# Designing a nanobody against an LpdD-like protein

The target is the LpdD-like chaperone-like domain-containing protein from Methanocella.

Target sequence: MNSQIVLEKSAGRLTVRLSATRIGPDLLVVISGGAAHIGAVGAGNTCSGLASSSVITMPGHRDDRIAKDAAELLAKKFDCNCVVVVGVHYDDITPQEIKDVMIMSNSLISEMEEALRTAE

Starting nanobody (VHH), numbered sequentially rather than by an antibody scheme: QVQLVESGGGLVQAGGSLRLSCAASGSTFSKYGIGWYRQAPGKQRDFLAVIFGNGKASYADSVKGRFTISRDNAKNTAYLQMNSLKVEDTAVYYCAALDLRTLIYSYWGQGTQVTVSS

Modelled complex:
Amino acid sequence: MNSQIVLEKSAGRLTVRLSATRIGPDLLVVISGGAAHIGAVGAGNTCSGLASSSVITMPGHRDDRIAKDAAELLAKKFDCNCVVVVGVHYDDITPQEIKDVMIMSNSLISEMEEALRTAE
Amino acid sequence: QVQLVESGGGLVQAGGSLRLSCAASGSTFSKYGIGWYRQAPGKQRDFLAVIFGNGKASYADSVKGRFTISRDNAKNTAYLQMNSLKVEDTAVYYCAALDLRTLIYSYWGQGTQVTVSS
């Protein structure tokens, strides 16, 4: 069965989905919504006990902040490499809807973080 | 090793309710998230809901507000309360144990049929 963890949140017409899997000790997380296509890829790691991150951004997207921040947080929290791919796209998205996507994405990341922590 | 058995399926009229149970035996139940999926004939399995060991739940958008997942760790059982059932909810319903260390559903039940008549 090819089913991995899936979490969702919705606000109005917006639905944001998080899925994740392990690659050995490391995490691959995908955040998607709407007519989804990849907008940003964040990579986080730890080195000498310190977390660091980087991001690759596709043009015209706010996904990079979500991807970068989530990858850094998860890498630090779980002491692993973490890649976060973000691809949320809605036609004619409003400034309020952009804020809602960010809030929902951060909430999903927190839910996953908490679920992983309770397994320890 | 975890074994899962679903129960509570059956025939119900549209607008009605059913409560599905997922009884687990074997290893430590509280280490697993418990998810519910369904599969209609000729379709892929659809995610419905998951509940974690701490009682927090997440739902697919299509069932939010109508379905409620819960768990009783003392009884090694999870539940799916399904309200306001529609004909399109007709499917075989499966529960599955989510291994929180791998993030993969590692164990699946045999399924229970739910049929919603108009």

Every structure and binding outcome described here comes from computational prediction, not from measurement.

## CDR3 and CDR2 along the target's N-terminal segment

Q: What happens when T102E/I104E puts two glutamates into the binder's CDR3?

A: The variant is predicted to bind far more weakly than its parent, the starting design. In the parent, Ile104 rests against target Gln4, and Thr102 grazes target Thr21 and Arg22. The variant has no reliable placement on the target, so its contacts are unknown. Trading a nonpolar contact for two closely spaced negative charges may be the cost.

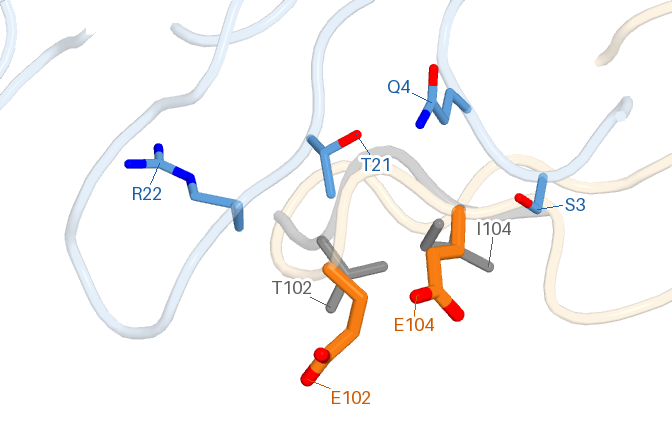
T102E/I104E beside target Ser3, Gln4, Thr21 and Arg22, with old side chains in gray, new ones in orange and target residues in blue. These views use one predicted model apiece and draw its polar contacts as dashes; a bond that most other predictions lack is treated as absent in the text.

Q: How does F52Q/Y59G, in CDR2, compare with the parent?

A: It is predicted to destabilize the complex severely. Binder Phe52 covers a nonpolar patch formed by target Ile5, Leu7 and Ala115, while binder Tyr59 only brushes target Glu8. Polar glutamine probably suits that patch poorly, and glycine may loosen the backbone, but no dependable model of the complex emerges to show either effect.

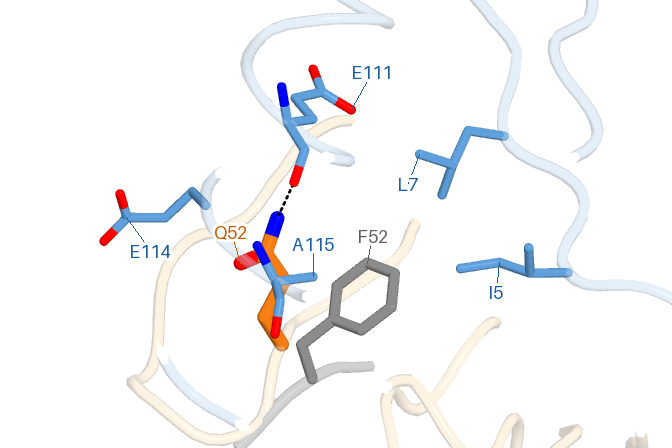
F52Q with target Ile5, Leu7, Glu111, Glu114 and Ala115.

Q: What does L98G/T102N do in CDR3?

A: This pair is predicted to be very harmful. The parent's Leu98 touches target Ile5, as do its Phe52 and Leu103, forming a small hydrophobic cluster. Glycine would leave a gap there. That seems more important than changing the light contact of binder Thr102, although the variant's position is too uncertain to tell.

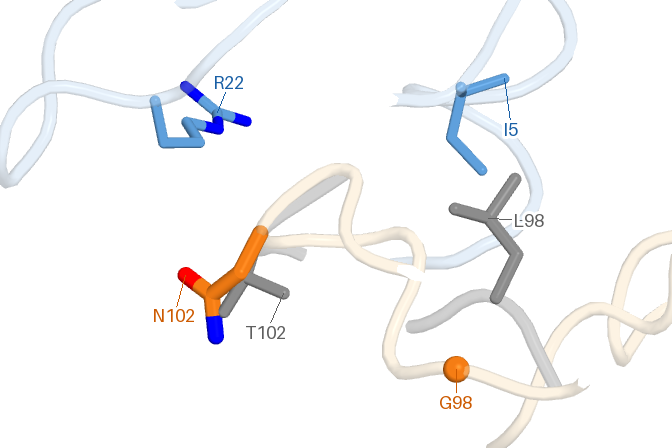
L98G/T102N near target Ile5 and Arg22.

Q: Suppose F52S/I104A shortens one side chain in each of these loops. What follows?

A: A much weaker binder is expected. Serine is too small to reproduce the ring's reach across target Ile5, Leu7 and Ala115, and alanine offers target Gln4 less surface than isoleucine does. With no clear bound arrangement to inspect, lost packing at either site remains an inference.

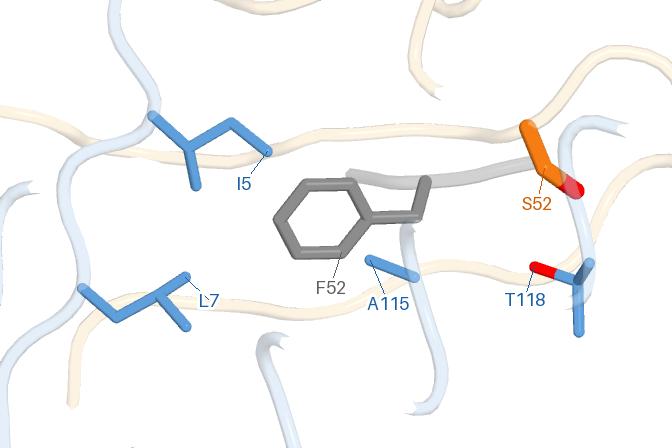
F52S among target Ile5, Leu7, Ala115 and Thr118.

Q: What if F52W/L98S enlarges one binder side chain and shrinks another?

A: The variant is predicted to bind more weakly, though the drop is smaller than the earlier ones. Binder Trp52 keeps target Ile5 and Ala115 but loses Leu7, and binder Ser98 still reaches Ile5. Elsewhere, binder Tyr105 gains contact with target Ile5, while binder Ile104 loses target Gln4. A large ring may preserve part of the cluster while fitting it less well.

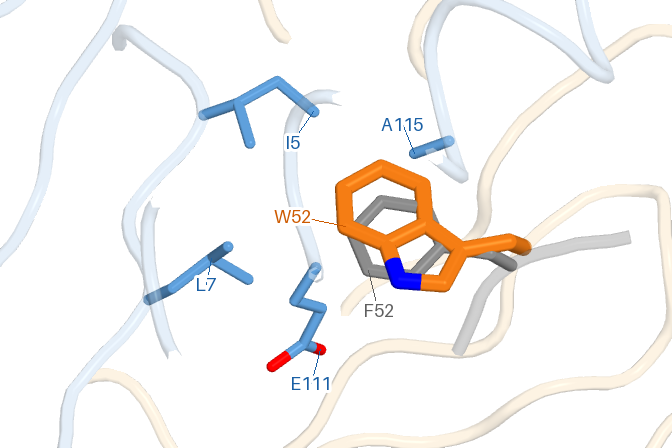
F52W with target Ile5, Leu7, Glu111 and Ala115.

Q: How does the CDR3 pair L98D/T102S fare?

A: It is predicted to be strongly destabilizing. Serine removes just a methyl group from binder Thr102, but aspartate replaces the leucine next to target Ile5 with a charge. Burying a carboxylate against hydrocarbon costs hydration without supplying a partner. That is the likelier explanation, though the variant cannot be placed with confidence.

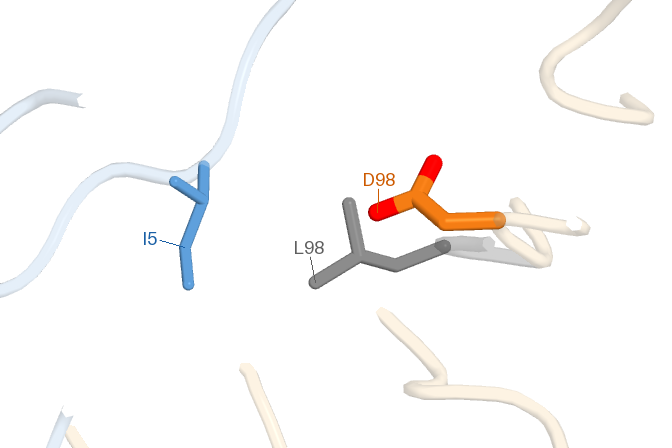
L98D beside target Ile5, with the variant laid onto the parent's pose.

## The middle of CDR3

Q: Y59F/L103V removes a hydroxyl in CDR2 and one carbon in CDR3. What is the effect?

A: Binding is predicted to be far weaker. Binder Leu103 forms a backbone hydrogen bond with target Ile5 and nestles among target Ile5, Ala20, Thr21 and Leu116. Valine is shorter and branches closer to the backbone, so it may underfill this pocket. The variant yields no trustworthy geometry, and a contribution from Y59F cannot be excluded.

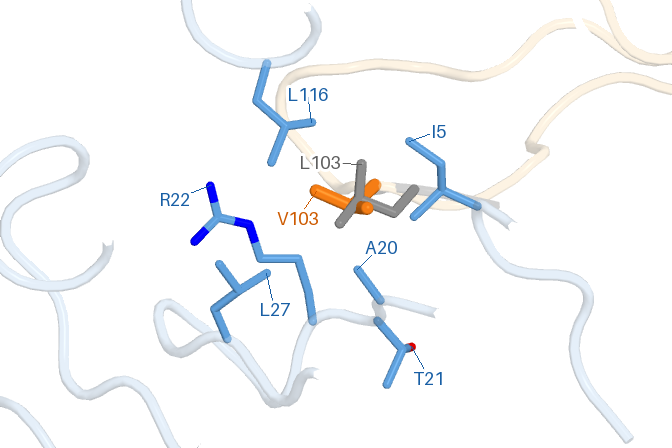
L103V among target Ile5, Ala20, Thr21, Arg22, Leu27 and Leu116.

Q: What about T102L/I104Y, on either side of binder Leu103?

A: These substitutions are predicted to be harmless but bring no clear gain, so the parent stays. Binder Leu102 only skims target Arg22, and binder Tyr104 lies against target Ser3, whereas isoleucine meets Gln4. Both flanking positions appear to have room for bulky, uncharged side chains.

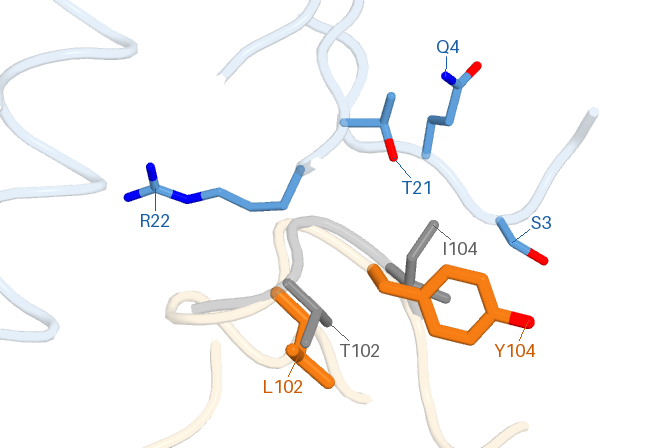
T102L/I104Y with target Ser3, Gln4, Thr21 and Arg22.

Q: How does CDR3 respond to two new aromatic rings, R101Y/L103F?

A: The variant is expected to bind about as well as the parent and is not carried forward. Binder Tyr101 keeps the backbone hydrogen bond to target Arg22 and also leans against that residue. Binder Phe103 retains leucine's contacts and adds target Arg22, Leu27 and Met112, while framework Phe47 loses target Val6. The pocket seems to accept a larger hydrophobe, but extra contacts need not improve the prediction.

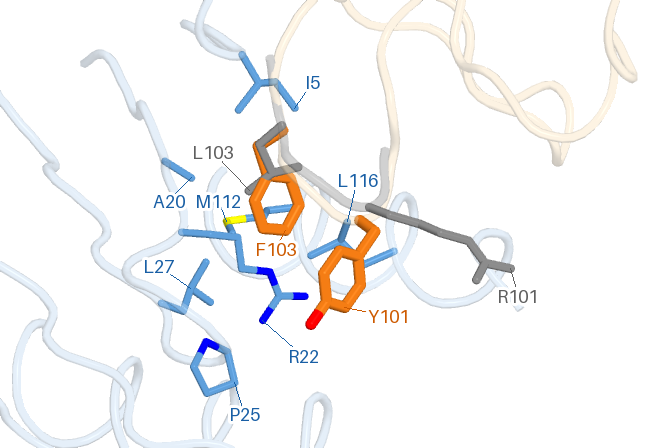
R101Y/L103F with target Ile5, Ala20, Arg22, Leu27, Met112 and Leu116.

## Around target Ile5, Leu7 and Glu8

Q: What comes of S58A/L98W, which changes both CDR2 and CDR3?

A: The complex is predicted to be much less stable. The parent's Ser58 touches target Leu7 and hydrogen-bonds to the backbone of target Glu8. Alanine lacks the hydroxyl for that bond, and tryptophan may crowd the cluster around target Ile5. Without a settled binding mode, the two effects cannot be separated.

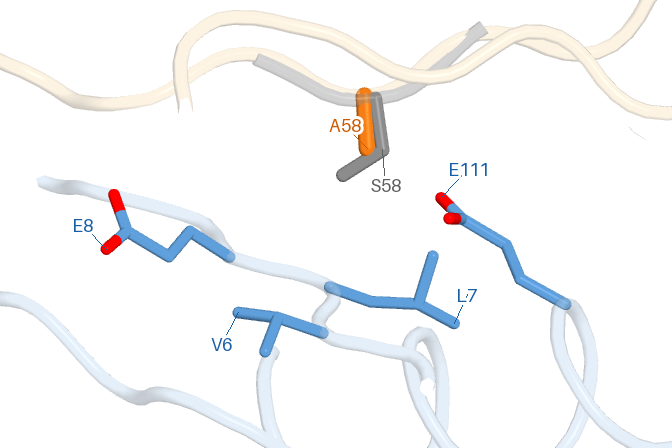
S58A near target Val6, Leu7, Glu8 and Glu111, with the variant superimposed on the parent's pose.

Q: And if the same alanine comes with a different substitution, as F52L/S58A?

A: This too is expected to be a far weaker binder. Leucine keeps binder position 52 nonpolar but offers target Ile5, Leu7 and Ala115 no broad, flat ring. The variant's contacts cannot be read reliably. Both variants containing S58A fare badly, which suggests that the bond to target Glu8 matters, though neither isolates it.

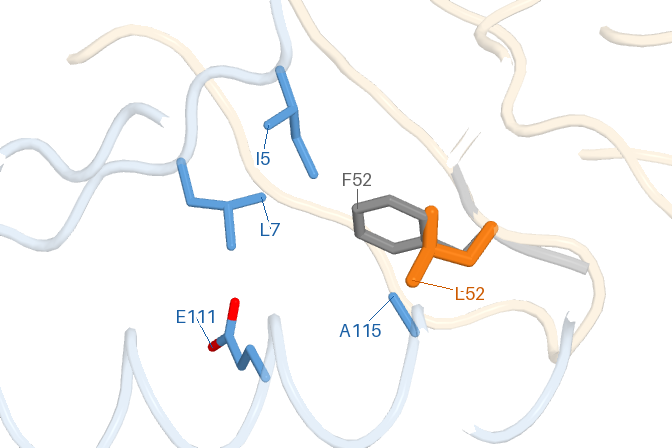
F52L with target Ile5, Leu7, Glu111 and Ala115, overlaid on the parent's pose.

## Across the three CDR loops

Q: What does T28D/I104L, in CDR1 and CDR3, do to the design?

A: It is predicted to bind more tightly and becomes the new parent. Binder Leu104 rests against target Gln4 just as isoleucine does, and binder position 28 makes no consistent target contact as either threonine or aspartate. The contacts do not explain the gain, so neither substitution can take the credit alone.

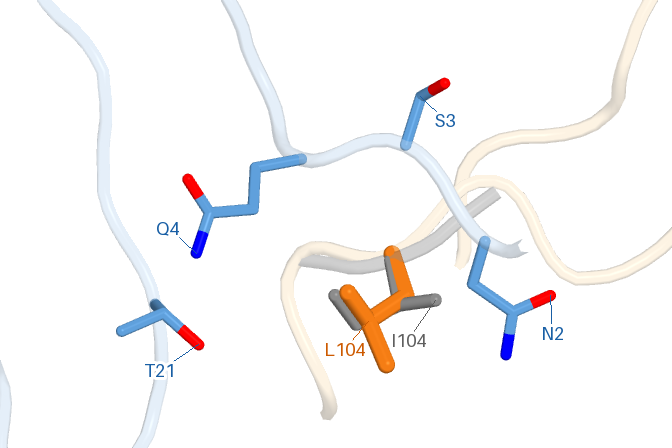
I104L beside target Asn2, Ser3, Gln4 and Thr21.

Q: Starting from this parent, how does F52Y/K56Y in CDR2 turn out?

A: The pair is predicted to be highly harmful. Binder Lys56 lies against Glu114 on the target's helix and forms a salt bridge with it, which tyrosine cannot do. Binder Tyr52 keeps a ring but may push a hydroxyl into the nonpolar patch. Either could explain why no convincing complex is found.

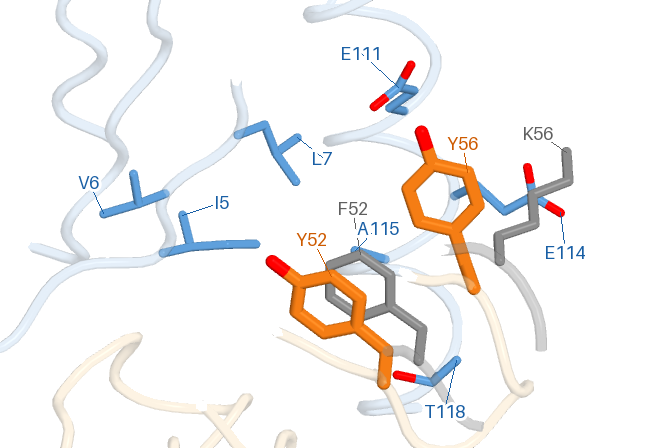
F52Y/K56Y with target Ile5, Leu7, Glu111, Glu114 and Ala115.

Q: What is the result of L103G/Y105A in CDR3?

A: Far weaker binding is predicted. In the parent, Leu103 and Tyr105 form backbone hydrogen bonds with target Ile5 and Ser3, respectively. The leucine fills its pocket, and the tyrosine lies along target Ser3 and Gln4. Glycine and alanine could in principle keep those bonds, yet the variant has no well-defined placement, suggesting that side-chain packing helps hold the backbones together.

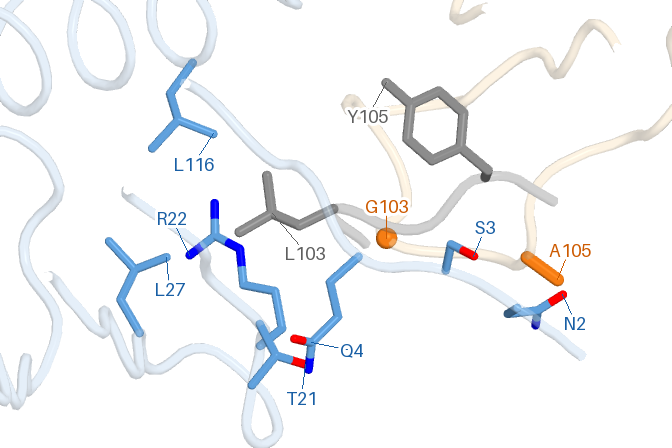
L103G/Y105A near target Ser3, Gln4, Thr21, Arg22 and Leu116, laid onto the parent's pose.

Q: How does K56R/S58N, in CDR2, compare with the parent?

A: It is predicted to stabilize the complex, and both substitutions are carried forward. Binder Arg56 keeps the salt bridge to target Glu114, though without lysine's close packing. Binder Asn58 preserves serine's contacts with target Leu7 and the Glu8 backbone, and adds a hydrogen bond to target Glu111. Linking the target's strand and helix through one amide plausibly helps, but arginine may also contribute.

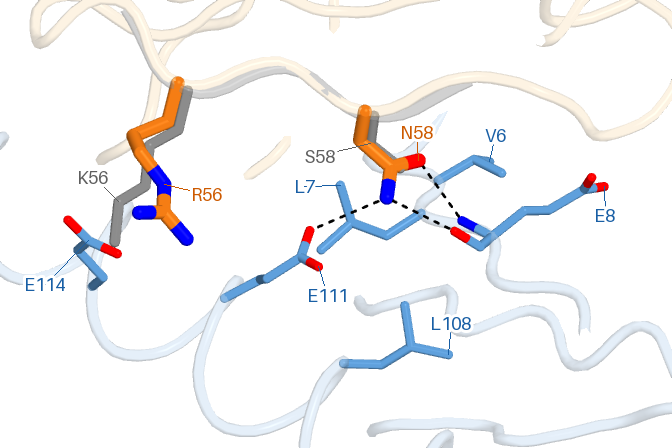
K56R/S58N with target Leu7, Glu8, Leu108, Glu111 and Glu114.

Q: What happens when this parent receives L103D/S106M in CDR3?

A: The variant is expected to be a much weaker binder. Binder Ser106 has only a glancing contact with target Asn2, whereas binder Leu103 sits among target Ile5, Ala20, Thr21, Arg22 and Leu116. Despite the nearby arginine, this largely nonpolar pocket probably disfavors aspartate. The variant's own contacts remain unresolved.

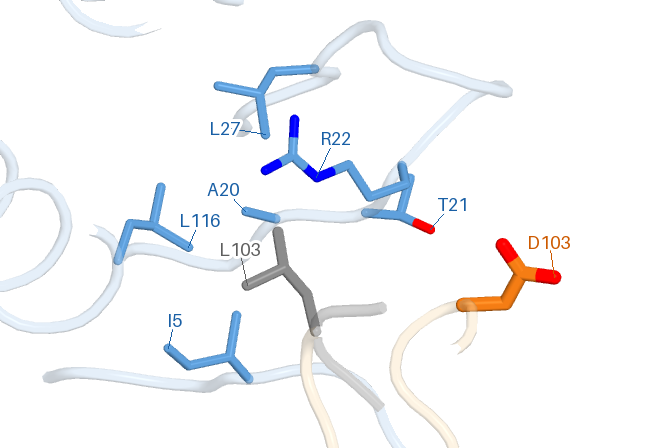
L103D among target Ile5, Ala20, Thr21, Arg22, Leu27 and Leu116, superimposed on the parent's pose.

## The whole interface

The best design overall carries T28D/K56R/S58N/I104L. It is predicted to bind far more tightly than the starting nanobody, with a confidently modelled interface.

Final sequence: QVQLVESGGGLVQAGGSLRLSCAASGSDFSKYGIGWYRQAPGKQRDFLAVIFGNGRANYADSVKGRFTISRDNAKNTAYLQMNSLKVEDTAVYYCAALDLRTLLYSYWGQGTQVTVSS

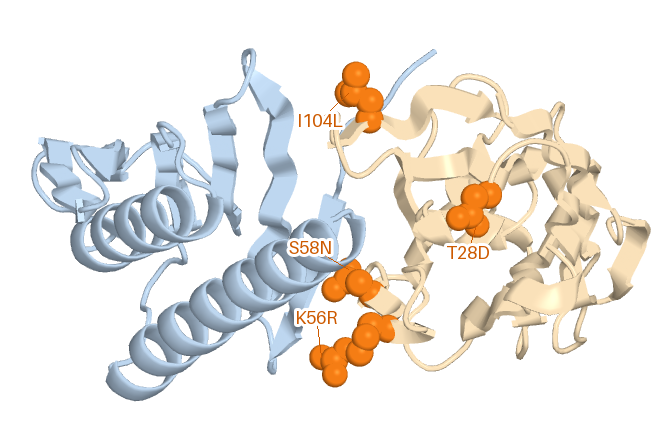
The final complex, with the target in pale blue, the binder in pale orange and the side chains that differ from the start as orange spheres.

The predictions favor a binder whose CDR3 backbone pairs with target Ser3 and Ile5, supported by nonpolar side chains. Because substitutions come in pairs, preferences at single positions are inferences. Binder position 103 suits leucine or phenylalanine in the pocket by target Ala20 and Leu116. Binder Phe52 and Leu98 complete the cluster around target Ile5, while binder Tyr105 and a bulky, uncharged residue at 104, leucine in the best design, cover target Ser3 and Gln4.

Beside this core, the predictions favor polar partners for the target's helix: a positive charge at binder position 56 for target Glu114, and a hydrogen-bonding side chain at 58, where asparagine reaches both target Glu111 and the Glu8 backbone. They disfavor replacing binder Phe52 or Leu98, shrinking Leu103, removing the polar interactions at 56 and 58, and putting acidic side chains at 98, 103 or 104.